# Fitting a nanobody to a charged helical surface

How can a binder cover hydrophobic side chains that lie among charged ones? Burying a nonpolar surface is generally favorable, but taking water away from a charge is costly unless a polar partner replaces it. A largely helical site on an IS630 transposase-related protein from Akkermansia poses this problem.

Target sequence: MTPQEFIDYLAETHNIKPSQAILKAAELLAVTKWLVYRWLNGEKNPHPGKLKHMQKIIECDALEKRVKELEEKLNQQ

Starting nanobody (VHH): QVQLQESGGGLVQAGGSLRLSCAASGSTDSILQMGWYRQAPGKQREFVAISLLGLLLYAGSVKGRFTISRDNAKNTVYLQMNSLEPEDTAVYYCNVLRMARDYWGQGTQVTVSA

Computed backbone of the complex, before any changes:
């Protein structure tokens, strides 16, 4: 997973512009927006722990949606 | 990017067994779900058996007859299908959920004759 992929995910999921997705990423990861910009322009690579955190945010969102879908199908039975 | 290849389908008599395989390749880190869905002619695609974070879930119509398993070393998921019935006839699709995206194989036909 790359920082650009994470920004694209946030922009799509929240239906917001890339600049707003960068602010949201900074908030979620507890970093400054300036550090996020450095990751995106290649000046600095994220620590592996920050990459893992990005992955976990996406995984938690996906799990929540899938569990709701499955609960609905099981309740129909 | 995840690429899926199913195999193991075919024609079998009612009461018979088949074993489906699906090999995942490409970006296989952070896979949340692996499993099997099916689609019969004129019907919507339905889940059959999935492994979601290691929890095994089965559709009611296949519970007790079908078993899902994984070989993590090969990134492969299997579906053991026993006591097959004509109503199990469908195209079976391998599925992977990774990074909030569902990936699908091209499907393998399973036909159960009376």
């Amino acid at each position: 997973m790359t920082p650009q992929e994470f920004i694209d995910y946030l922009a799509e999921t929240h239906n917001i512009k890339p600049s707003q997705a960068i602010l949201k990423a900074a908030e979620l990861l507890a970093v400054t927006k300036w550090l996020v910009y450095r990751w995106l322009n290649g000046e600095k690579n994220p620590h592996p722990g920050k990459l893992k955190h990005m992955q976990k945010i996406i995984e938690c969102d996906a799990l929540e949606k899938r569990v709701k879908e499955l609960e609905e199908k099981l309740n129909q039975q | 990017q995840v690429q899926l290849q199913e195999s193991g389908g075919g024609l079998v008599q009612a009461g018979g067994s088949l074993r489906l395989s699906c090999a995942a390749s490409g970006s296989t880190d952070s896979i949340l779900q692996m499993g099997w869905y099916r689609q019969a002619p004129g019907k919507q695609r339905e889940f059959v058996a999935i492994s979601l974070l290691g929890l095994l879930l089965y559709a009611g119509s296949v519970k007790g007859r079908f078993t899902i398993s994984r070989d993590n070393a090969k990134n492969t998921v299997y579906l053991q299908m026993n006591s097959l019935e004509p109503e199990d006839t469908a195209v079976y699709y391998c599925n992977v959920l990774r990074m909030a995206r569902d990936y699908w194989g091209q499907g393998t036909q399973v036909t159960v004759s009376a």

All structures here are predicted, and each outcome comes from a computed assessment of the interface, not a measurement. Numbering runs sequentially along each chain and follows no antibody scheme. Residues marked "target" belong to the target; all others are the nanobody's, in its framework or its binding loops, CDR1 to CDR3. Each variant is built from and compared with the current lead, initially the starting nanobody.

## 1. Leu55→Arg

Leu55 in CDR2 has no consistent contact with the target. What happens when it becomes a positively charged arginine?

Result: Predicted binding is greatly reduced, and the nanobody cannot be placed reliably on the target. The contacts do not explain this, though the leucine may help shape its loop.

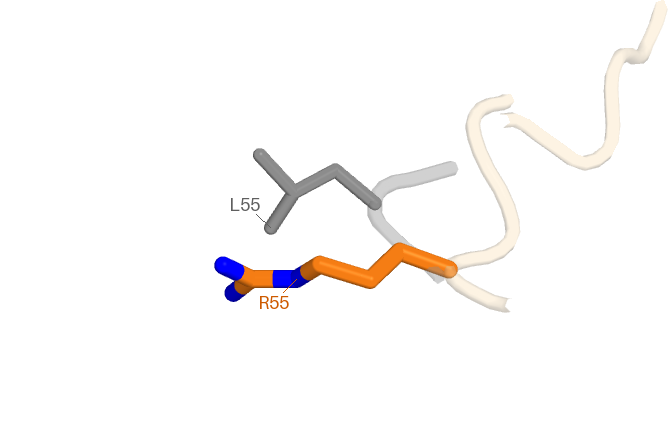
Leu55→Arg, with the old side chain gray and the new one orange; target residues, blue in close-ups, are too distant to appear here. Each close-up shows one of several predicted models, with close polar atoms joined by dashes; the text counts only contacts that most of the models share.

## 2. Asn95→Trp

Asn95, at the base of CDR3, only grazes target Arg66. How does a much larger side chain fare?

Result: Predicted binding is sharply reduced, with no dependable model of the complex. Tryptophan may crowd the residues that surround the arginine.

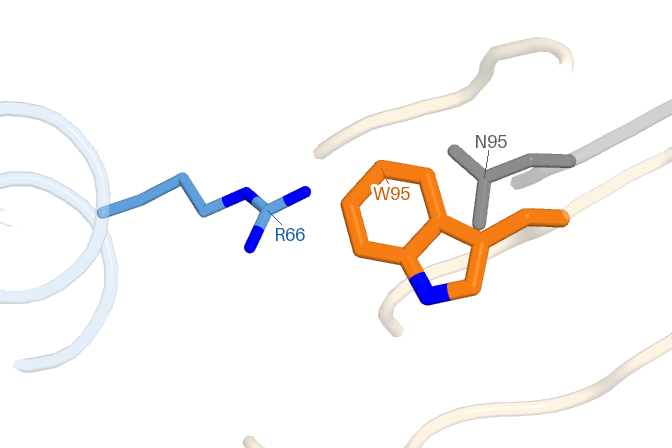
Asn95→Trp beside target Arg66.

## 3. Leu52→Val

Leu52 in CDR2 rests against target Leu63 and Arg66. What does a shorter hydrophobic residue do here?

Result: Valine leaves predicted binding greatly reduced and the binding geometry uncertain. Nonpolar character alone seems insufficient, so leucine's reach and shape probably matter.

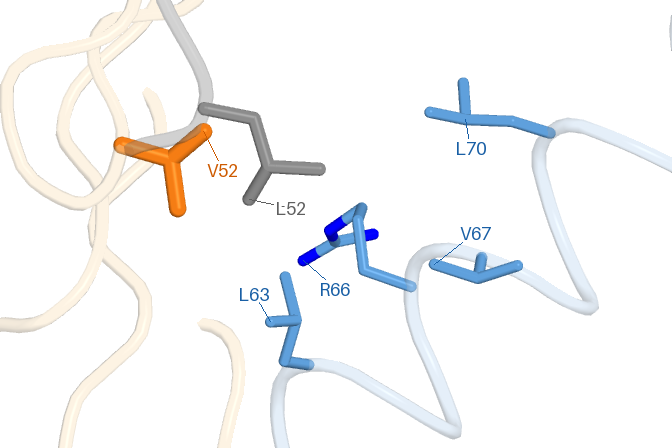
Leu52→Val with target Leu63, Arg66, Val67 and Leu70.

## 4. Leu97→Lys

Leu97 in CDR3 lies against target Arg66. What follows from lysine, a flexible chain ending in a positive charge?

Result: Predicted binding is strongly reduced, and no trustworthy arrangement emerges. Repulsion between lysine and the target's arginine is a plausible cause.

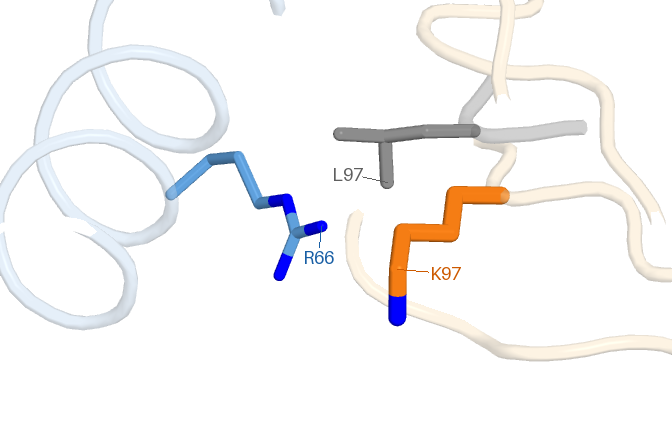
Leu97→Lys next to target Arg66.

## 5. Leu97→Tyr

How does an aromatic tyrosine compare with Leu97 as a neighbor for target Arg66?

Result: Predicted binding is essentially unchanged, so the starting design remains the current lead. Tyr97 touches target Ala62 and Arg66 and hydrogen-bonds to that alanine's backbone. Elsewhere, Asp29 gains a hydrogen bond to the backbone of target Met1, and Ser30 settles against target Glu59. However, Asp29 also approaches the like charge of target Glu5, and Met99 loses target Gln55. These gains and costs may cancel.

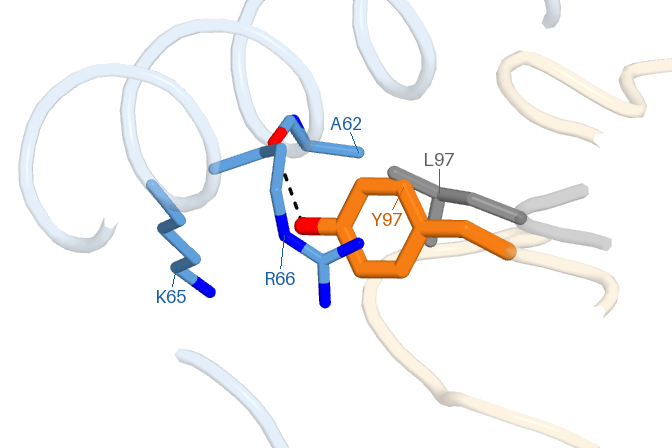
Leu97→Tyr with target Ala62, Lys65 and Arg66.

## 6. Leu52→Ser

Leu52 offers a nonpolar surface to target Leu63 and Arg66. What if a small, polar serine takes its place?

Result: Predicted binding is severely reduced, and the complex cannot be modelled with confidence. Together with the valine variant, this suggests that the position needs enough hydrocarbon to reach the target helix.

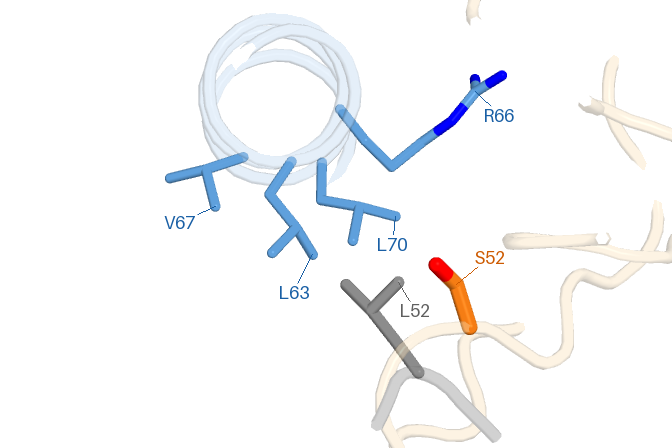
Leu52→Ser with target Leu63, Arg66, Val67 and Leu70.

## 7. Ala59→Trp

Ala59, at the end of CDR2, makes no persistent target contact. What is the effect of a bulky tryptophan?

Result: Predicted binding is improved, and this variant becomes the current lead. Trp59 lies against target Lys73 and Gln77, at the end of the target chain. Its broad ring probably spans a gap that alanine cannot, covering the carbon-rich parts of these polar residues.

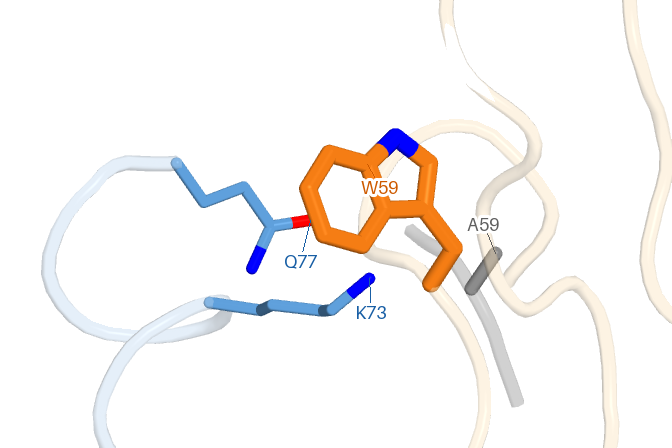
Ala59→Trp with target Lys73 and Gln77.

## 8. Trp59→Leu

Trp59 now meets target Lys73 and Gln77. How does leucine, also hydrophobic but smaller, compare?

Result: Predicted binding is reduced, so tryptophan stays. Leu59 finds no steady partner, and the backbone of Gly60 loses its hydrogen bond to target Gln77. Like alanine, leucine appears too small to engage this end of the target.

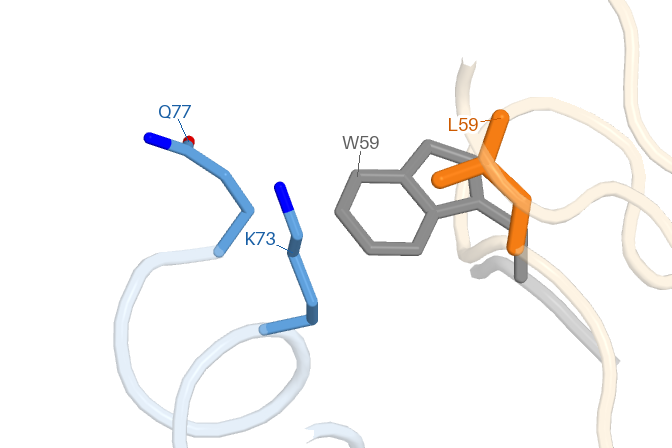
Trp59→Leu with target Lys73 and Gln77.

## 9. Asp102→Gln

Asp102 in CDR3 forms a salt bridge with target Arg66. What happens with glutamine, which is polar but neutral?

Result: Predicted binding is greatly reduced, and the nanobody's placement becomes unreliable. An amide can form hydrogen bonds but cannot balance arginine's charge, which likely makes the carboxylate important.

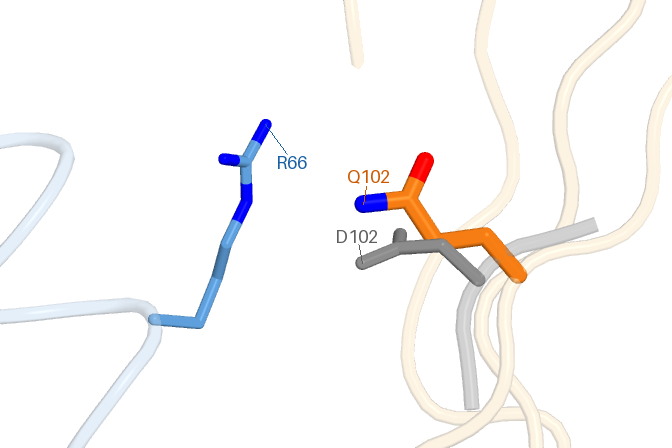
Asp102→Gln beside target Arg66.

## 10. Leu32→Phe

Leu32 in CDR1 touches target Glu59 in the current lead. How does a larger, aromatic residue fare?

Result: Predicted binding is strongly reduced. Yet Phe32 keeps target Glu59 and adds target Ala62, while framework Phe47 gains contact with target Lys73. These contacts do not account for the loss; touching more of the target need not mean fitting it better.

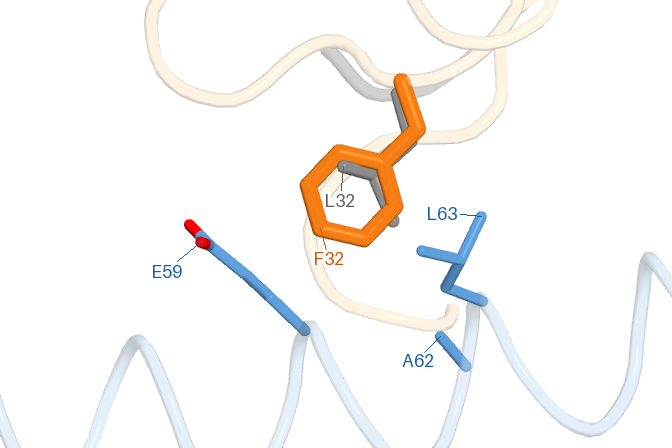
Leu32→Phe with target Glu59, Ala62 and Leu63.

## 11. Leu97→His

Leu97 still sits against target Arg66. What does histidine's compact, polar ring do there?

Result: With histidine, predicted binding is greatly reduced and no reliable complex forms in the model. Since tyrosine is tolerated while lysine and histidine are not, the position may need a substantial nonpolar surface that carries no positive charge.

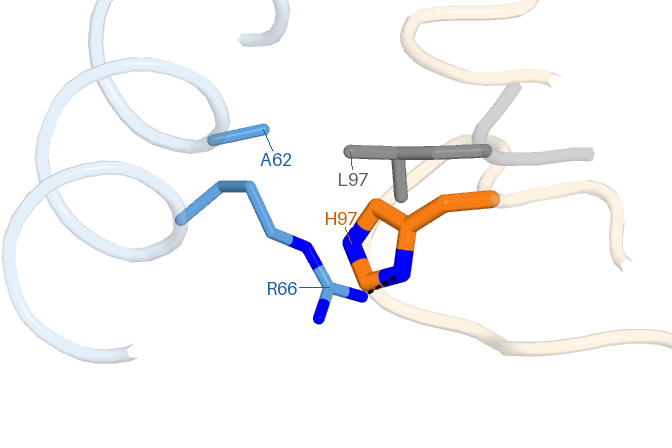
Leu97→His with target Ala62 and Arg66.

## 12. Ser30→Phe

Ser30 in CDR1 hydrogen-bonds to target Gln55 and Glu59. What comes of exchanging its hydroxyl for a phenyl ring?

Result: Predicted binding is sharply reduced. Phe30 touches target Met1 and Gln55 but cannot make serine's hydrogen bonds. Far away, Phe47 loses target Leu74, Ile50 loses target Leu70, and Gly60 loses its backbone hydrogen bond to target Gln77. The ring may therefore shift the whole nanobody.

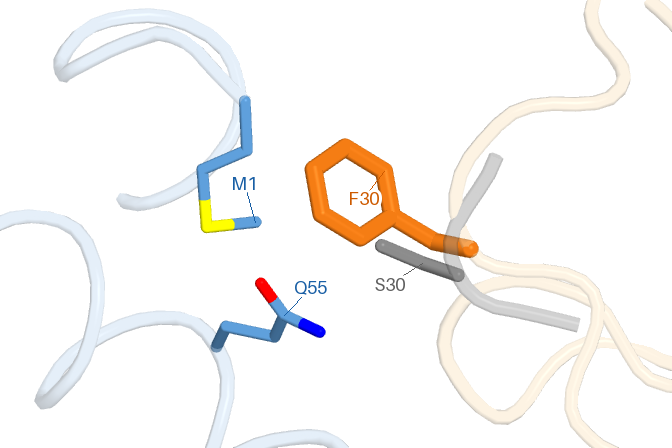
Ser30→Phe with target Met1 and Gln55, the old binder overlaid on the new pose.

## 13. Gln33→Asp

Gln33 in CDR1 lies along target Arg66 and hydrogen-bonds to it. How does a shorter, negatively charged partner compare?

Result: Predicted binding is greatly reduced, leaving no dependable geometry to inspect. Opposite charge is evidently not enough. Aspartate may lack glutamine's reach, or may repel Asp102, which already pairs with the same arginine.

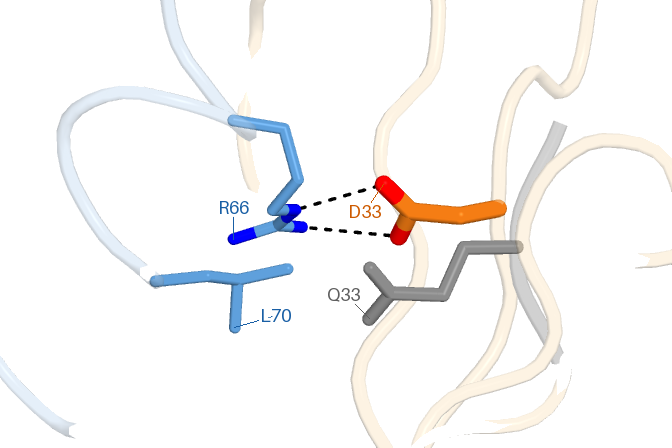
Gln33→Asp with target Arg66 and Leu70.

## 14. Met99→Leu

Met99 in CDR3 contacts target Met1, Gln55 and Ile58. What happens with a branched residue of similar size?

Result: Predicted binding is improved, and Leu99 joins Trp59 in the current lead. Leucine keeps target Met1 and Ile58 but gives up target Gln55. Meanwhile, Asp29 gains a hydrogen bond to the backbone of target Met1, and Arg98 forms a salt bridge with target Glu5. The less flexible side chain may seat the neighboring loops more favorably.

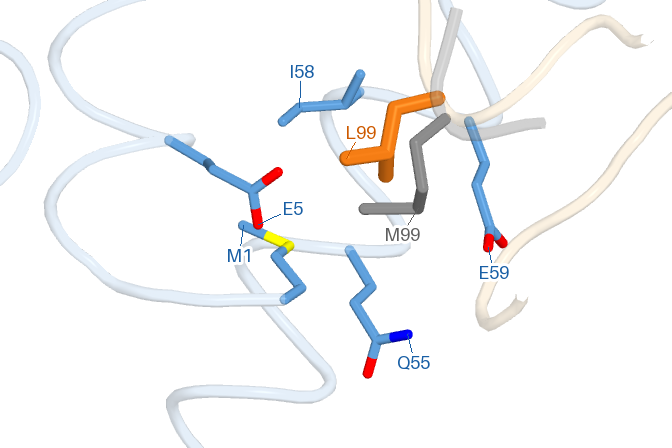
Met99→Leu with target Met1, Glu5, Gln55, Ile58 and Glu59.

## 15. Ala100→Trp

Ala100 in CDR3 touches target Tyr9. What follows when its methyl group grows into a tryptophan side chain?

Result: The replacement improves predicted binding and is carried forward with Trp59 and Leu99. Trp100 spreads across target Glu5, Asp8, Tyr9, Glu12 and Ile58, and hydrogen-bonds to target Glu12. Tryptophan probably suits this mixed patch because it combines a wide nonpolar face with a hydrogen-bond donor.

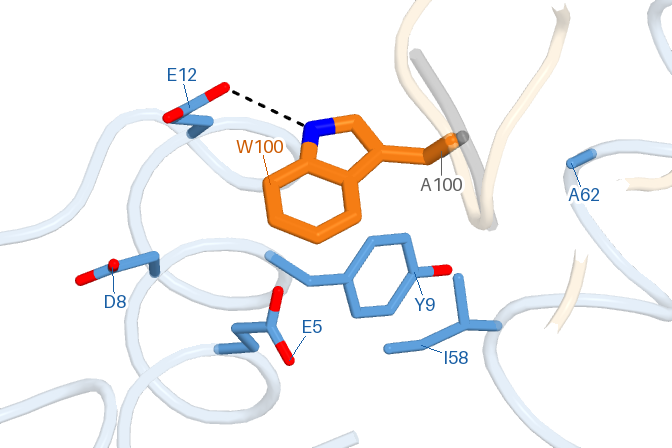
Ala100→Trp with target Glu5, Asp8, Tyr9, Glu12, Ile58 and Ala62.

## 16. Leu99→Met

Leu99 rests on target Met1 and Ile58. With Trp100 now beside it, how does a return to methionine fare?

Result: Predicted binding is reduced, and leucine is retained. Met99 keeps the same partners and adds target Glu5, so lost contacts are not the explanation. Leucine is preferred with either neighbor at position 100, perhaps for its shape or lower flexibility.

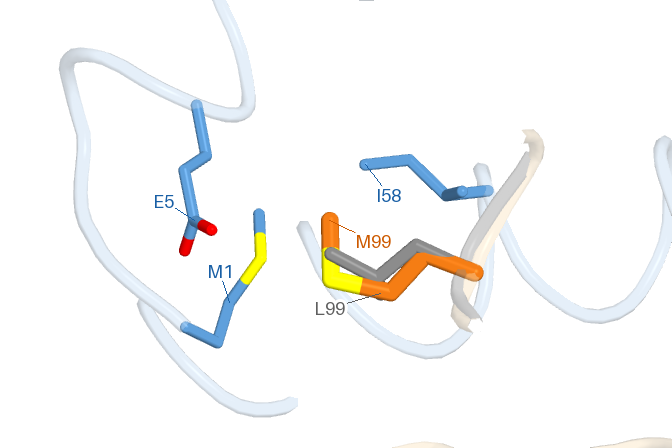
Leu99→Met with target Met1, Glu5 and Ile58.

## 17. Gln33→Phe

Gln33 gives target Arg66 both a surface to rest on and a hydrogen bond. What does an aromatic ring do in its place?

Result: Predicted binding is reduced, so glutamine stays. Phe33 still touches target Arg66, but without the hydrogen bond. Ser30 gains packing against target Gln55, while Leu52 loses target Arg66 and Trp59 loses target Lys73. Taken with the aspartate variant, this suggests that glutamine's length and polar tip both matter.

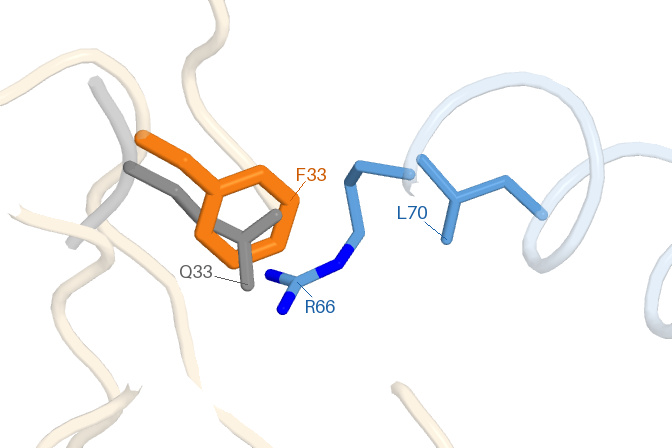
Gln33→Phe with target Arg66 and Leu70.

## What this target wants from a binder

The best design carries Ala59→Trp, Met99→Leu and Ala100→Trp. Its predicted binding is greatly improved over the start, and its interface is modelled with confidence.

Final sequence: QVQLQESGGGLVQAGGSLRLSCAASGSTDSILQMGWYRQAPGKQREFVAISLLGLLLYWGSVKGRFTISRDNAKNTVYLQMNSLEPEDTAVYYCNVLRLWRDYWGQGTQVTVSA

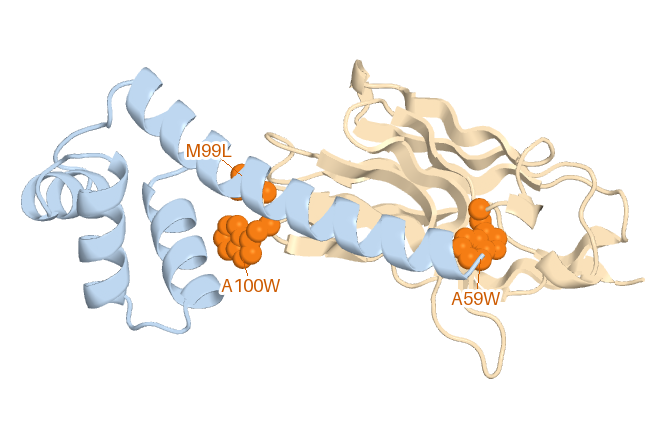
The final complex, with the target pale blue, the binder pale orange and the side chains that differ from the start as orange spheres.

At the center of the site, the predictions favor a closely fitted set of partners for target Arg66: a negative charge from Asp102, a hydrogen-bonding amide from Gln33, and nonpolar surfaces from Leu52 and Leu97, with tyrosine tolerated at 97. Alongside them, Leu52, Leu53, Ile50 and Phe47 cover the hydrophobic stripe formed by target Leu63, Leu70 and Leu74.

At one end, the predictions favor a branched Leu99 against target Met1 and Ile58, a broad Trp100 over target Tyr9 and its acidic neighbors, and a small, polar Ser30 facing target Gln55 and Glu59. Arg98 and Arg101 pair with target Glu5 and Glu12, respectively. At the other end, a large aromatic Trp59 reaches target Lys73 and Gln77, and framework Glu46 pairs with that lysine. No variant tests these outer salt bridges directly.

The predictions argue against shortening Leu52, neutralizing Asp102, exchanging Gln33 for aspartate or phenylalanine, and placing lysine or histidine at 97 or arginine at 55. They also make bulk a matter of location: the aromatic replacements are favored at binder positions 59 and 100, but strongly disfavored at 30, 32 and 95.